# Interface mutations in a minibinder against a Cellvibrionales DUF469 protein

Target, a DUF469 domain-containing protein from Cellvibrionales: MSDSPKRNRRLRKKLYLDEFAIQGFEFACDIKEASQEEYDQFFDALVEVVGSRDLYVNLGDCEGRFYGIVTSGERYGSATEDDIAAIKAALEGQAIAENVEVGGLIDAFYGKRELA

Starting design, a 93-residue minibinder: SVLRELLEKLEEFRSMVEEMEAEEEEDYVIITLYRPARKRSRRISYDSPNFTVKLEIEDGLDIITVELPKKAKNLERSIKMIASLVRYYLLSQ

The two are predicted to dock like this:
């Protein structure tokens, strides 16, 4: 019955719980039908901001609506408020992106996803 | 055909890879690109019900797998998106 800190620590670390919790944020936007060059420019901009800030993004698309989860590129690192601002600026800088929404910091694994 | 359209779009990348394989399943077309693995961090992963483009590293190879449903409603858009993601995986460091 007793959960010693030592036994539970390995599991907490594997599952990103408690002291191993990390923060990320979500974003969503509508992406217009566009030229190949415009799609390439969108991904280049996203790659630039994500790479320069040591971030990782899991991105999906459903019928023109992009939804993304951004986390630190470090395994147990967290995204920051400055990262939120940078991602928002990168998305708003893209002519093919509309209705940009960027959420606040949430637990990257267990936080409630509200933009999806 | 969906396979022909996708292959035609990805033809520009053939010179950047050692092999490009195509498979046709009942509901999907699959294109797999192989090249020697490169040292880099992958910063973007992509997954959606419309198509997938995955980069895996196995046995010293970068393996890029593209899966596209044959009955995608906006095929042209999906193929453009796929081409952008393949370009990213092949050109990024």
């Amino acid at each position: 019955m007793s959960d010693s800190p030592k036994r539970n620590r390995r599991l907490r670390k594997k599952l990103y719980l408690d002291e191993f919790a990390i923060q990320g944020f979500e974003f969503a936007c509508d992406i217009k039908e566009a030229s190949q060059e415009e799609y390439d420019q969108f991904f280049d901009a996203l790659v630039e901001v994500v790479g320069s800030r040591d971030l990782y993004v899991n991105l999906g698309d459903c019928e023109g609506r992009f939804y993304g989860i951004v986390t630190s590129g470090e395994r147990y690192g967290s995204a920051t408020e400055d990262d939120i601002a940078a991602i928002k600026a990168a998305l708003e800088g893209q002519a093919i992106a509309e209705n940009v929404e960027v959420g606040g910091l949430i637990d990257a694994f267990y936080g409630k996803r509200e933009l999806a | 055909s969906v396979l022909r359209e996708l292959l035609e779009k990805l033809e520009e990348f053939r010179s950047m890879v050692e092999e490009m394989e195509a498979e046709e399943e009942e509901d999907y077309v699959i294109i797999t690109l192989y090249r020697p693995a490169r040292k880099r961090s992958r910063r973007i992963s992509y997954d959606s019900p419309n198509f997938t483009v995955k980069l895996e590293i196995e046995d010293g190879l970068d393996i890029i797998t593209v899966e596209l449903p044959k009955k995608a409603k906006n095929l042209e858009r999906s193929i453009k998106m796929i081409a952008s993601l393949v370009r990213y995986y092949l050109l990024s460091q």

The site combined a helical face of the target with the edge of a β-strand. Binder strand 3 and the preceding loop paired with the target backbone at Val57 and Leu59. Binder helix 2 lay over target Tyr39, Phe43 and Val47, a hydrophobic patch bordered by Gln36 and the acidic Asp40 and Asp44.

All structures and binding effects described here were predicted computationally, not observed in experiments. Each variant was made from the best design so far, the incumbent, and compared with it.

## The loop before strand 3 and the middle of helix 2

Variant 1 combined R43P, in the loop, with K80M, in helix 2. Its predicted affinity was far lower than that of the starting design. Proline kept the backbone pairing with target Val57 but lost the arginine's salt bridge to Asp54 and hydrogen bond to the Leu55 backbone. Methionine still rested against target Gln36 and Tyr39 but could not replace the lysine's bond to the Ala34 backbone. Binder Arg77 also lost its salt bridge to target Asp61. The cost could not be divided between the mutations.

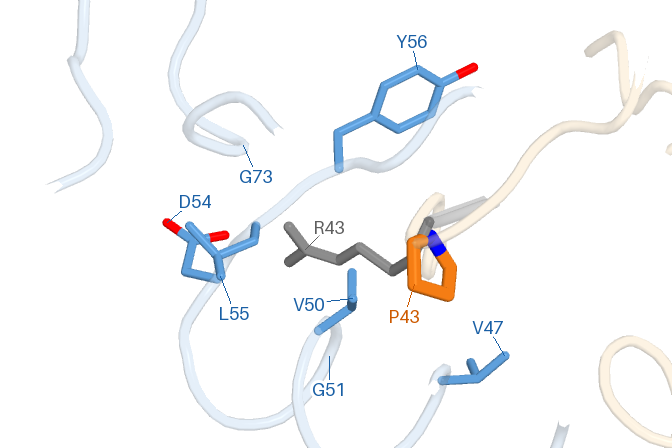
R43P near target Val50, Asp54 and Leu55, with the old side chain in gray, the new one in orange and target residues in blue. Only one of the repeated predictions is pictured each time, with dashes for its possible hydrogen bonds; only those that persist from model to model count as bonds in the text.

Variant 2, S84D in helix 2, came out far behind. The serine had hydrogen-bonded to target Gln36 and Asp40 while fitting against Tyr39 and Phe43. The variant could not be placed reliably on the target, so its contacts were unknown. A carboxylate here would probably be repelled by Asp40 and costly to bury beside aromatic rings.

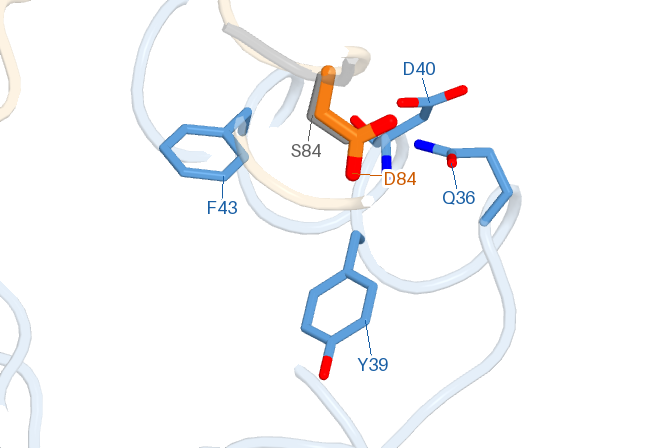
S84D, overlaid on the earlier design's pose, with target Gln36, Tyr39, Asp40 and Phe43.

Variant 3 put a neutral amide at the same position, S84N, and was inferior by the score. Asparagine retained a hydrogen bond to target Asp40 and contact with Phe43, but no longer engaged Gln36, Tyr39 or the Asp40 backbone. This suggested that a larger side chain fitted poorly even without a charge.

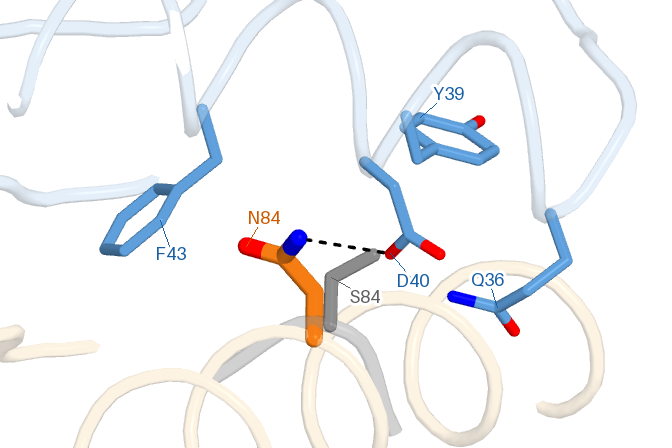
S84N among target Gln36, Tyr39, Asp40 and Phe43.

## The margins of the hydrophobic patch

Predicted affinity was lower for variant 4, which carried K80I and R87S in helix 2. Isoleucine preserved the packing against target Gln36 and Tyr39 without the position's hydrogen bonds. Serine, much shorter than arginine, gave up the salt bridges to target Asp40 and Asp44 and formed nothing lasting in their place. Either mutation could have contributed.

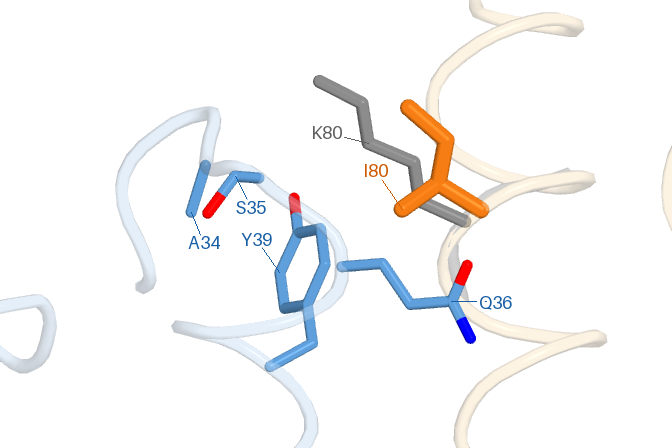
K80I beside target Ala34, Ser35, Gln36 and Tyr39.

Variant 5 paired the loop mutation N50K with Y88W in helix 2 and came out behind. Binder Lys50 formed a salt bridge with target Asp61, which the asparagine had only grazed, but binder Arg77 lost its own bridge to that residue. Tryptophan contacted target Val47 as tyrosine had. The variant thus appeared to trade one ion pair for another while adding bulk that found no new partner.

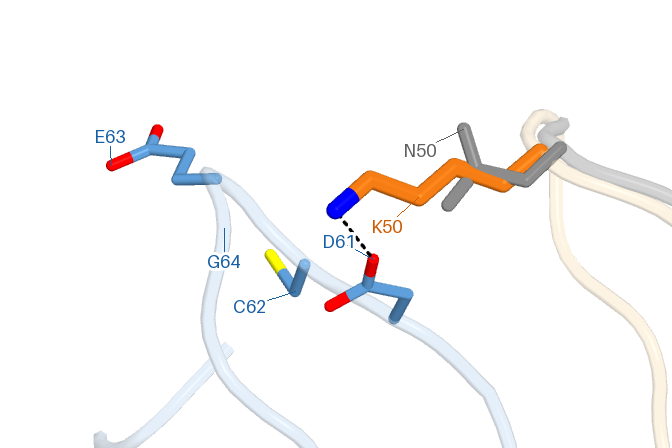
N50K near target Asp61 and Glu63.

With R87V alone, variant 6 was inferior by the score. Valine made no persistent target contact, and the salt bridges to Asp40 and Asp44 disappeared. Together with variant 4, this suggested that the acidic side of the target helix favored a long, positively charged partner.

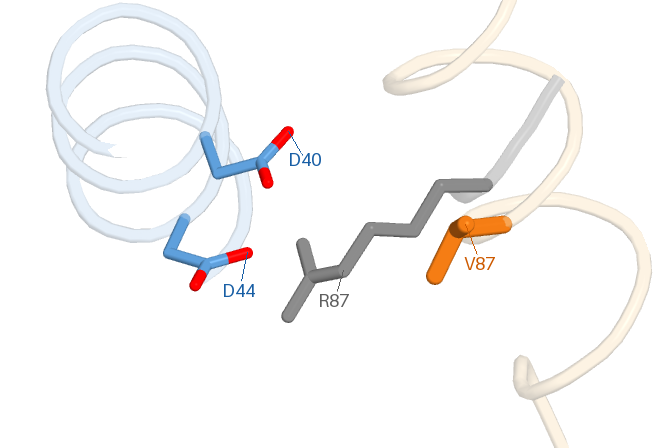
R87V opposite target Asp40 and Asp44.

Variant 7 introduced K9L in helix 1, and predicted affinity was lower. Lysine had lain against target Gln36 and hydrogen-bonded to it, whereas leucine scarcely reached it. A shorter, nonpolar side chain was probably a poor match for this amide.

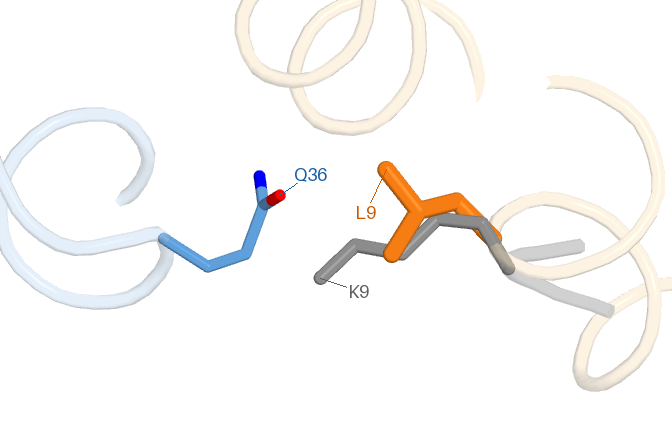
K9L next to target Gln36.

Variant 8, with S48V in the loop after strand 3 and R77Q in helix 2, came out behind. Binder position 48 stayed at the fringe of the interface. Glutamine kept the hydrogen bonds to target Tyr39 and the Ile31 backbone and added packing against Tyr39, but could not form the salt bridge to Asp61. The missing charge was a plausible cause, although it was not tested alone.

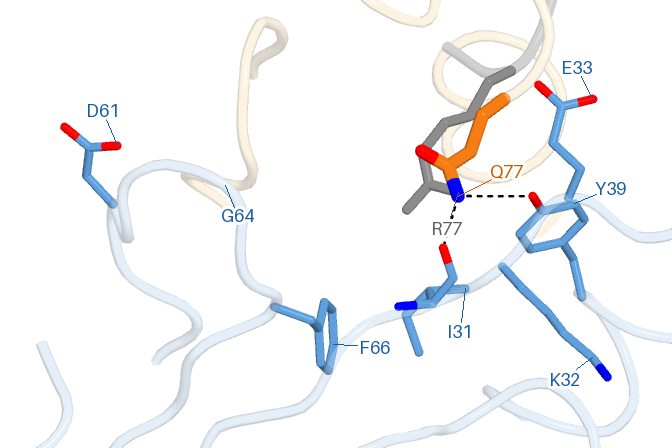
R77Q with target Ile31, Tyr39, Asp61 and Phe66.

## The binder's C-terminus and the contacts along the target helix

Variant 9 carried S92L near the binder's C-terminus and had higher predicted affinity. Neither serine nor leucine made sustained contact with the target. The only gain was elsewhere, where binder Ile44 settled against target Leu59. Leucine may have influenced the binder's own packing, but the contacts offered no direct explanation. This variant became the incumbent, and S92L was carried forward.

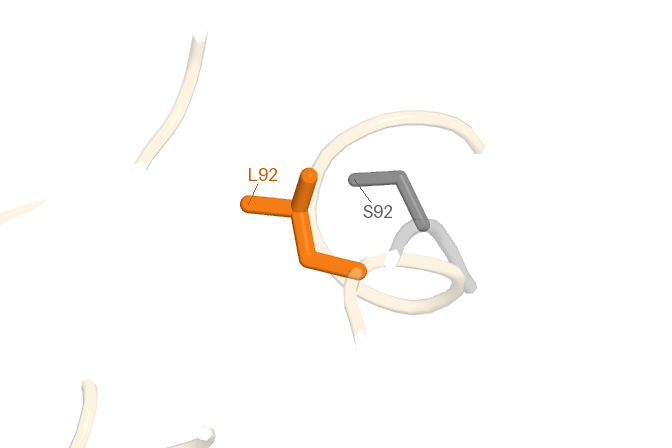
S92L, with no target residue near enough to be drawn.

Variant 10 applied R43P alone to the new incumbent and was far inferior by the score. The backbone pairing with target Val57 survived, but the interactions with Val50, Asp54 and the Leu55 backbone did not. In this background the mutation was sufficient for a large penalty, probably because proline lacks the reach, charge and hydrogen-bond donors of arginine.

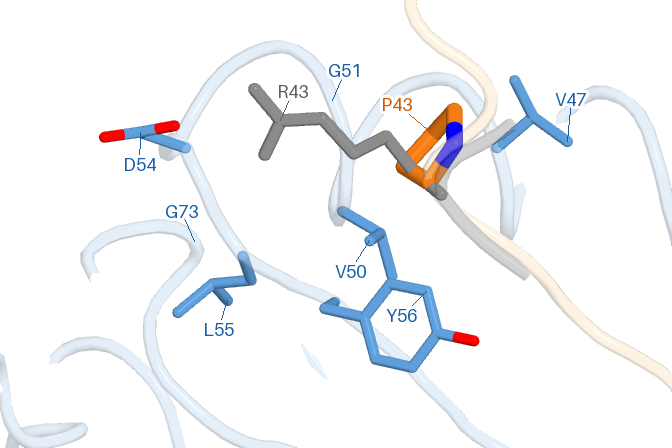
R43P beside target Val50, Asp54, Leu55 and Tyr56.

Predicted affinity was far lower for variant 11, S84R. Arginine leaned on target Tyr39 but lost the serine's hydrogen bonds to Gln36 and Asp40 and its contact with Phe43. Binder Lys9 also parted from target Gln36. A positive charge might have seemed suited to nearby Asp40, so the result pointed to limited space.

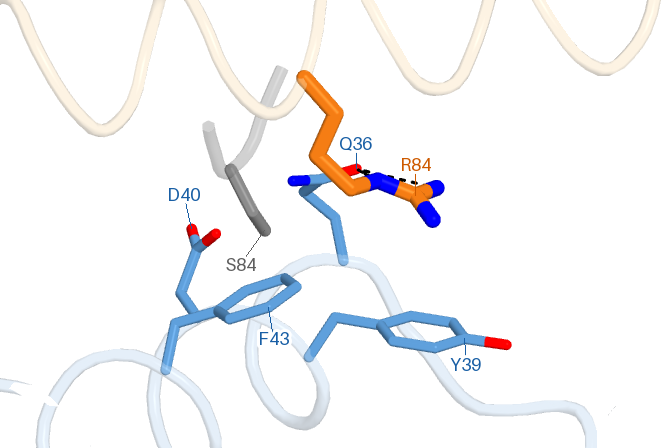
S84R among target Gln36, Tyr39, Asp40 and Phe43.

Variant 12 reversed a charge in helix 2 with K80E and came out about level. Glutamate lost the bond to the target Ala34 backbone, but bonded to the Gln36 backbone and lay along Ser35, Gln36 and Tyr39. Target Gln36 also gained a hydrogen bond from binder Glu12 and lost the one from binder Ser84. A positive charge at position 80 therefore seemed dispensable. The mutation was not retained.

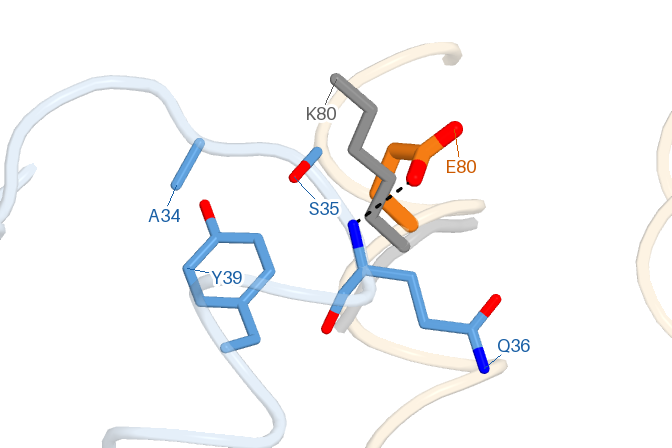
K80E beside target Ala34, Ser35, Gln36 and Tyr39.

## The strand pairing and the neighboring core

Variant 13 combined R40K, in the loop before strand 3, with D47E, in the strand itself, and was superior by the score. Both mutations preserved charge. Binder position 40 had no stable target contact before or after, and Glu47 made the same backbone hydrogen bonds to target Leu59 and Asp61 as the aspartate. Glutamate generally suits β-strands better, but the contacts did not explain the gain, and neither mutation was isolated. Both joined S92L in the new incumbent.

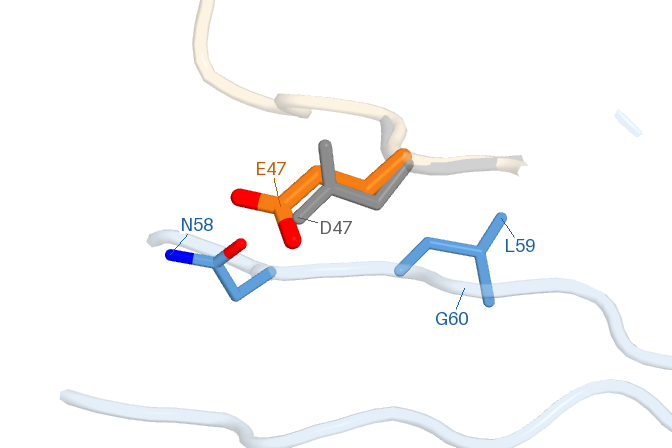
D47E alongside target Asn58, Leu59 and Gly60.

Variant 14, carrying K80M and Y88F in helix 2, came out far behind. Where tyrosine had contacted only target Val47, phenylalanine also reached Phe43, Leu46, Val57 and Leu59. However, methionine lost the bond to the target Ala34 backbone, and binder Arg43 lost its hold on target Asp54 and Leu55. The broader hydrophobic contact apparently did not offset these polar losses, though the share of each mutation was unknown.

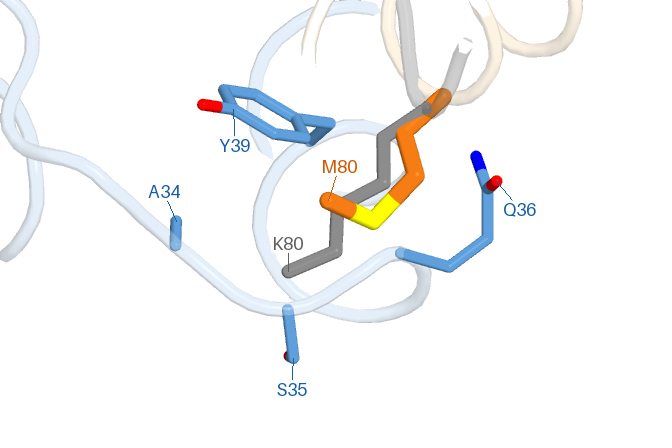
K80M beside target Ala34, Ser35, Gln36 and Tyr39.

Variant 15 brought together R43P and S84A, and predicted affinity was essentially unchanged. Proline exchanged the arginine's contacts for a hydrogen bond from its backbone to target Tyr56, and binder Ile44 lost its hydrophobic packing. The loop found other partners: binder Lys40 formed a salt bridge with target Asp54, and binder Arg42 engaged target Tyr56 and the Ser72 backbone. Alanine gave up the serine's hydrogen bonds but fitted against target Tyr39 and Phe43. The new loop contacts, the alanine or both may have offset the penalty seen earlier with proline. The incumbent was kept.

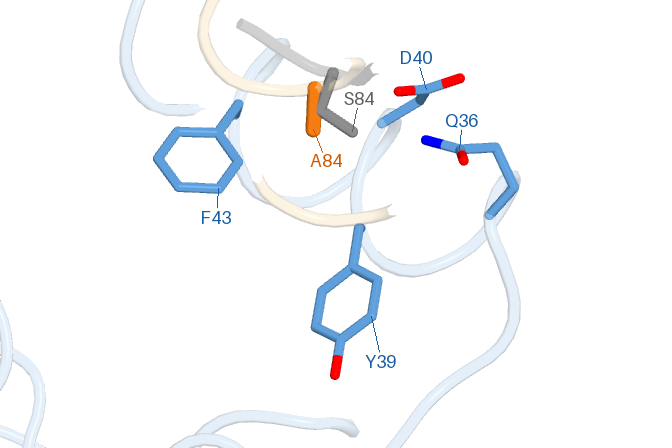
S84A among target Gln36, Tyr39, Asp40 and Phe43.

The loop mutation R42Y left variant 16 far inferior by the score. Both arginine and tyrosine only brushed target Tyr56. Binder Glu47 lost its backbone bond to target Asp61, while binder Asn50 gained a hydrogen bond to that residue. The strand pairing may have frayed, but these small changes did not account for so large an effect.

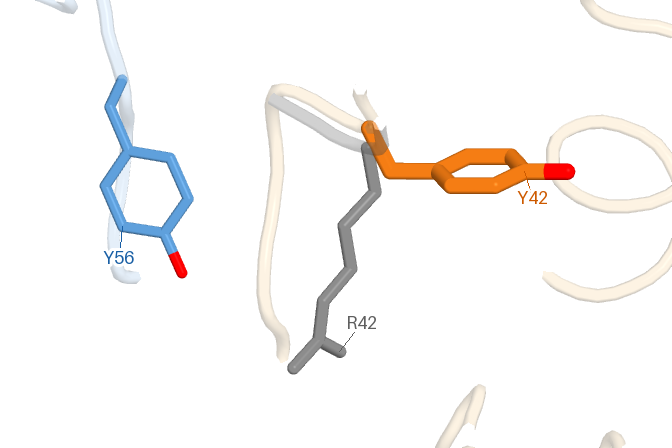
R42Y near target Tyr56.

Variant 17 combined R42M with L85P in helix 2 and had far lower predicted affinity. Methionine, like arginine, made only glancing contact with target Tyr56, and proline still touched Phe43 as leucine had. However, binder Met81 lost contact with target Phe43, binder Ile44 shifted partners, and the backbone bond between binder Glu47 and target Asp61 was again absent. Proline lacks the backbone NH that a helix needs and may have distorted helix 2, although variant 16 showed that replacing Arg42 could itself be costly.

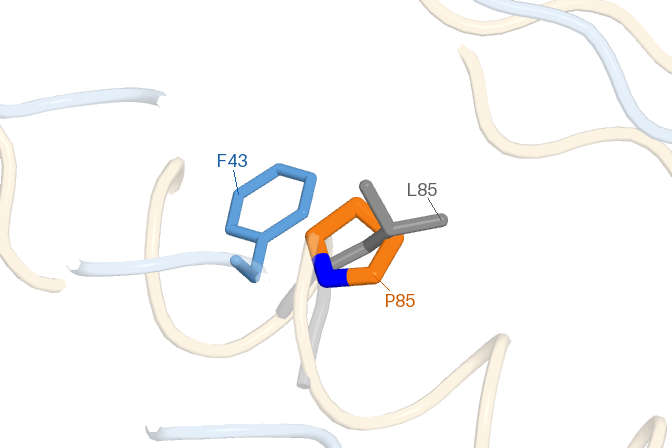
L85P against target Phe43.

## The interface as a whole

The best design overall was variant 13, carrying R40K, D47E and S92L. It came out ahead of the starting design, and its interface was predicted with confidence.

Its sequence: SVLRELLEKLEEFRSMVEEMEAEEEEDYVIITLYRPARKKSRRISYESPNFTVKLEIEDGLDIITVELPKKAKNLERSIKMIASLVRYYLLLQ

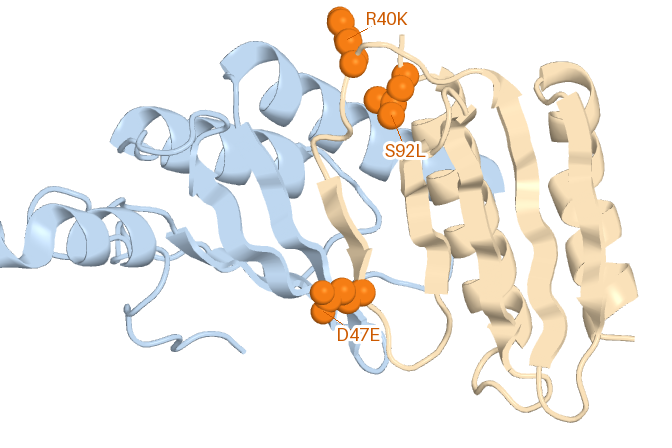
The final complex, with the target in pale blue, the binder in pale orange and the side chains that differ from the start as orange spheres.

The predictions favored a binder that paired with the target's strand and covered the adjacent hydrophobic patch. Binder positions 43, 45 and 47 supplied the backbone pairing. Nonpolar or aromatic side chains at Ile44, Met81, Leu85 and Tyr88 covered target Tyr39, Phe43, Val47 and their neighbors. At binder position 84, a small residue was preferred: serine, or possibly alanine, rather than aspartate, asparagine or arginine.

Around this core, the predictions favored long, positive side chains, with binder Arg43, Arg77 and Arg87 facing target Asp54, Asp61 and the Asp40/Asp44 pair, respectively, and binder Lys9 bonding to target Gln36. Binder position 80 accepted either lysine or glutamate, while hydrophobic residues there appeared only in double mutants that came out behind. The predictions argued against removing these polar contacts without compensation, against replacing Arg42 and, less certainly, against proline in helix 2. The predicted gains came from peripheral or conservative mutations that left this arrangement intact.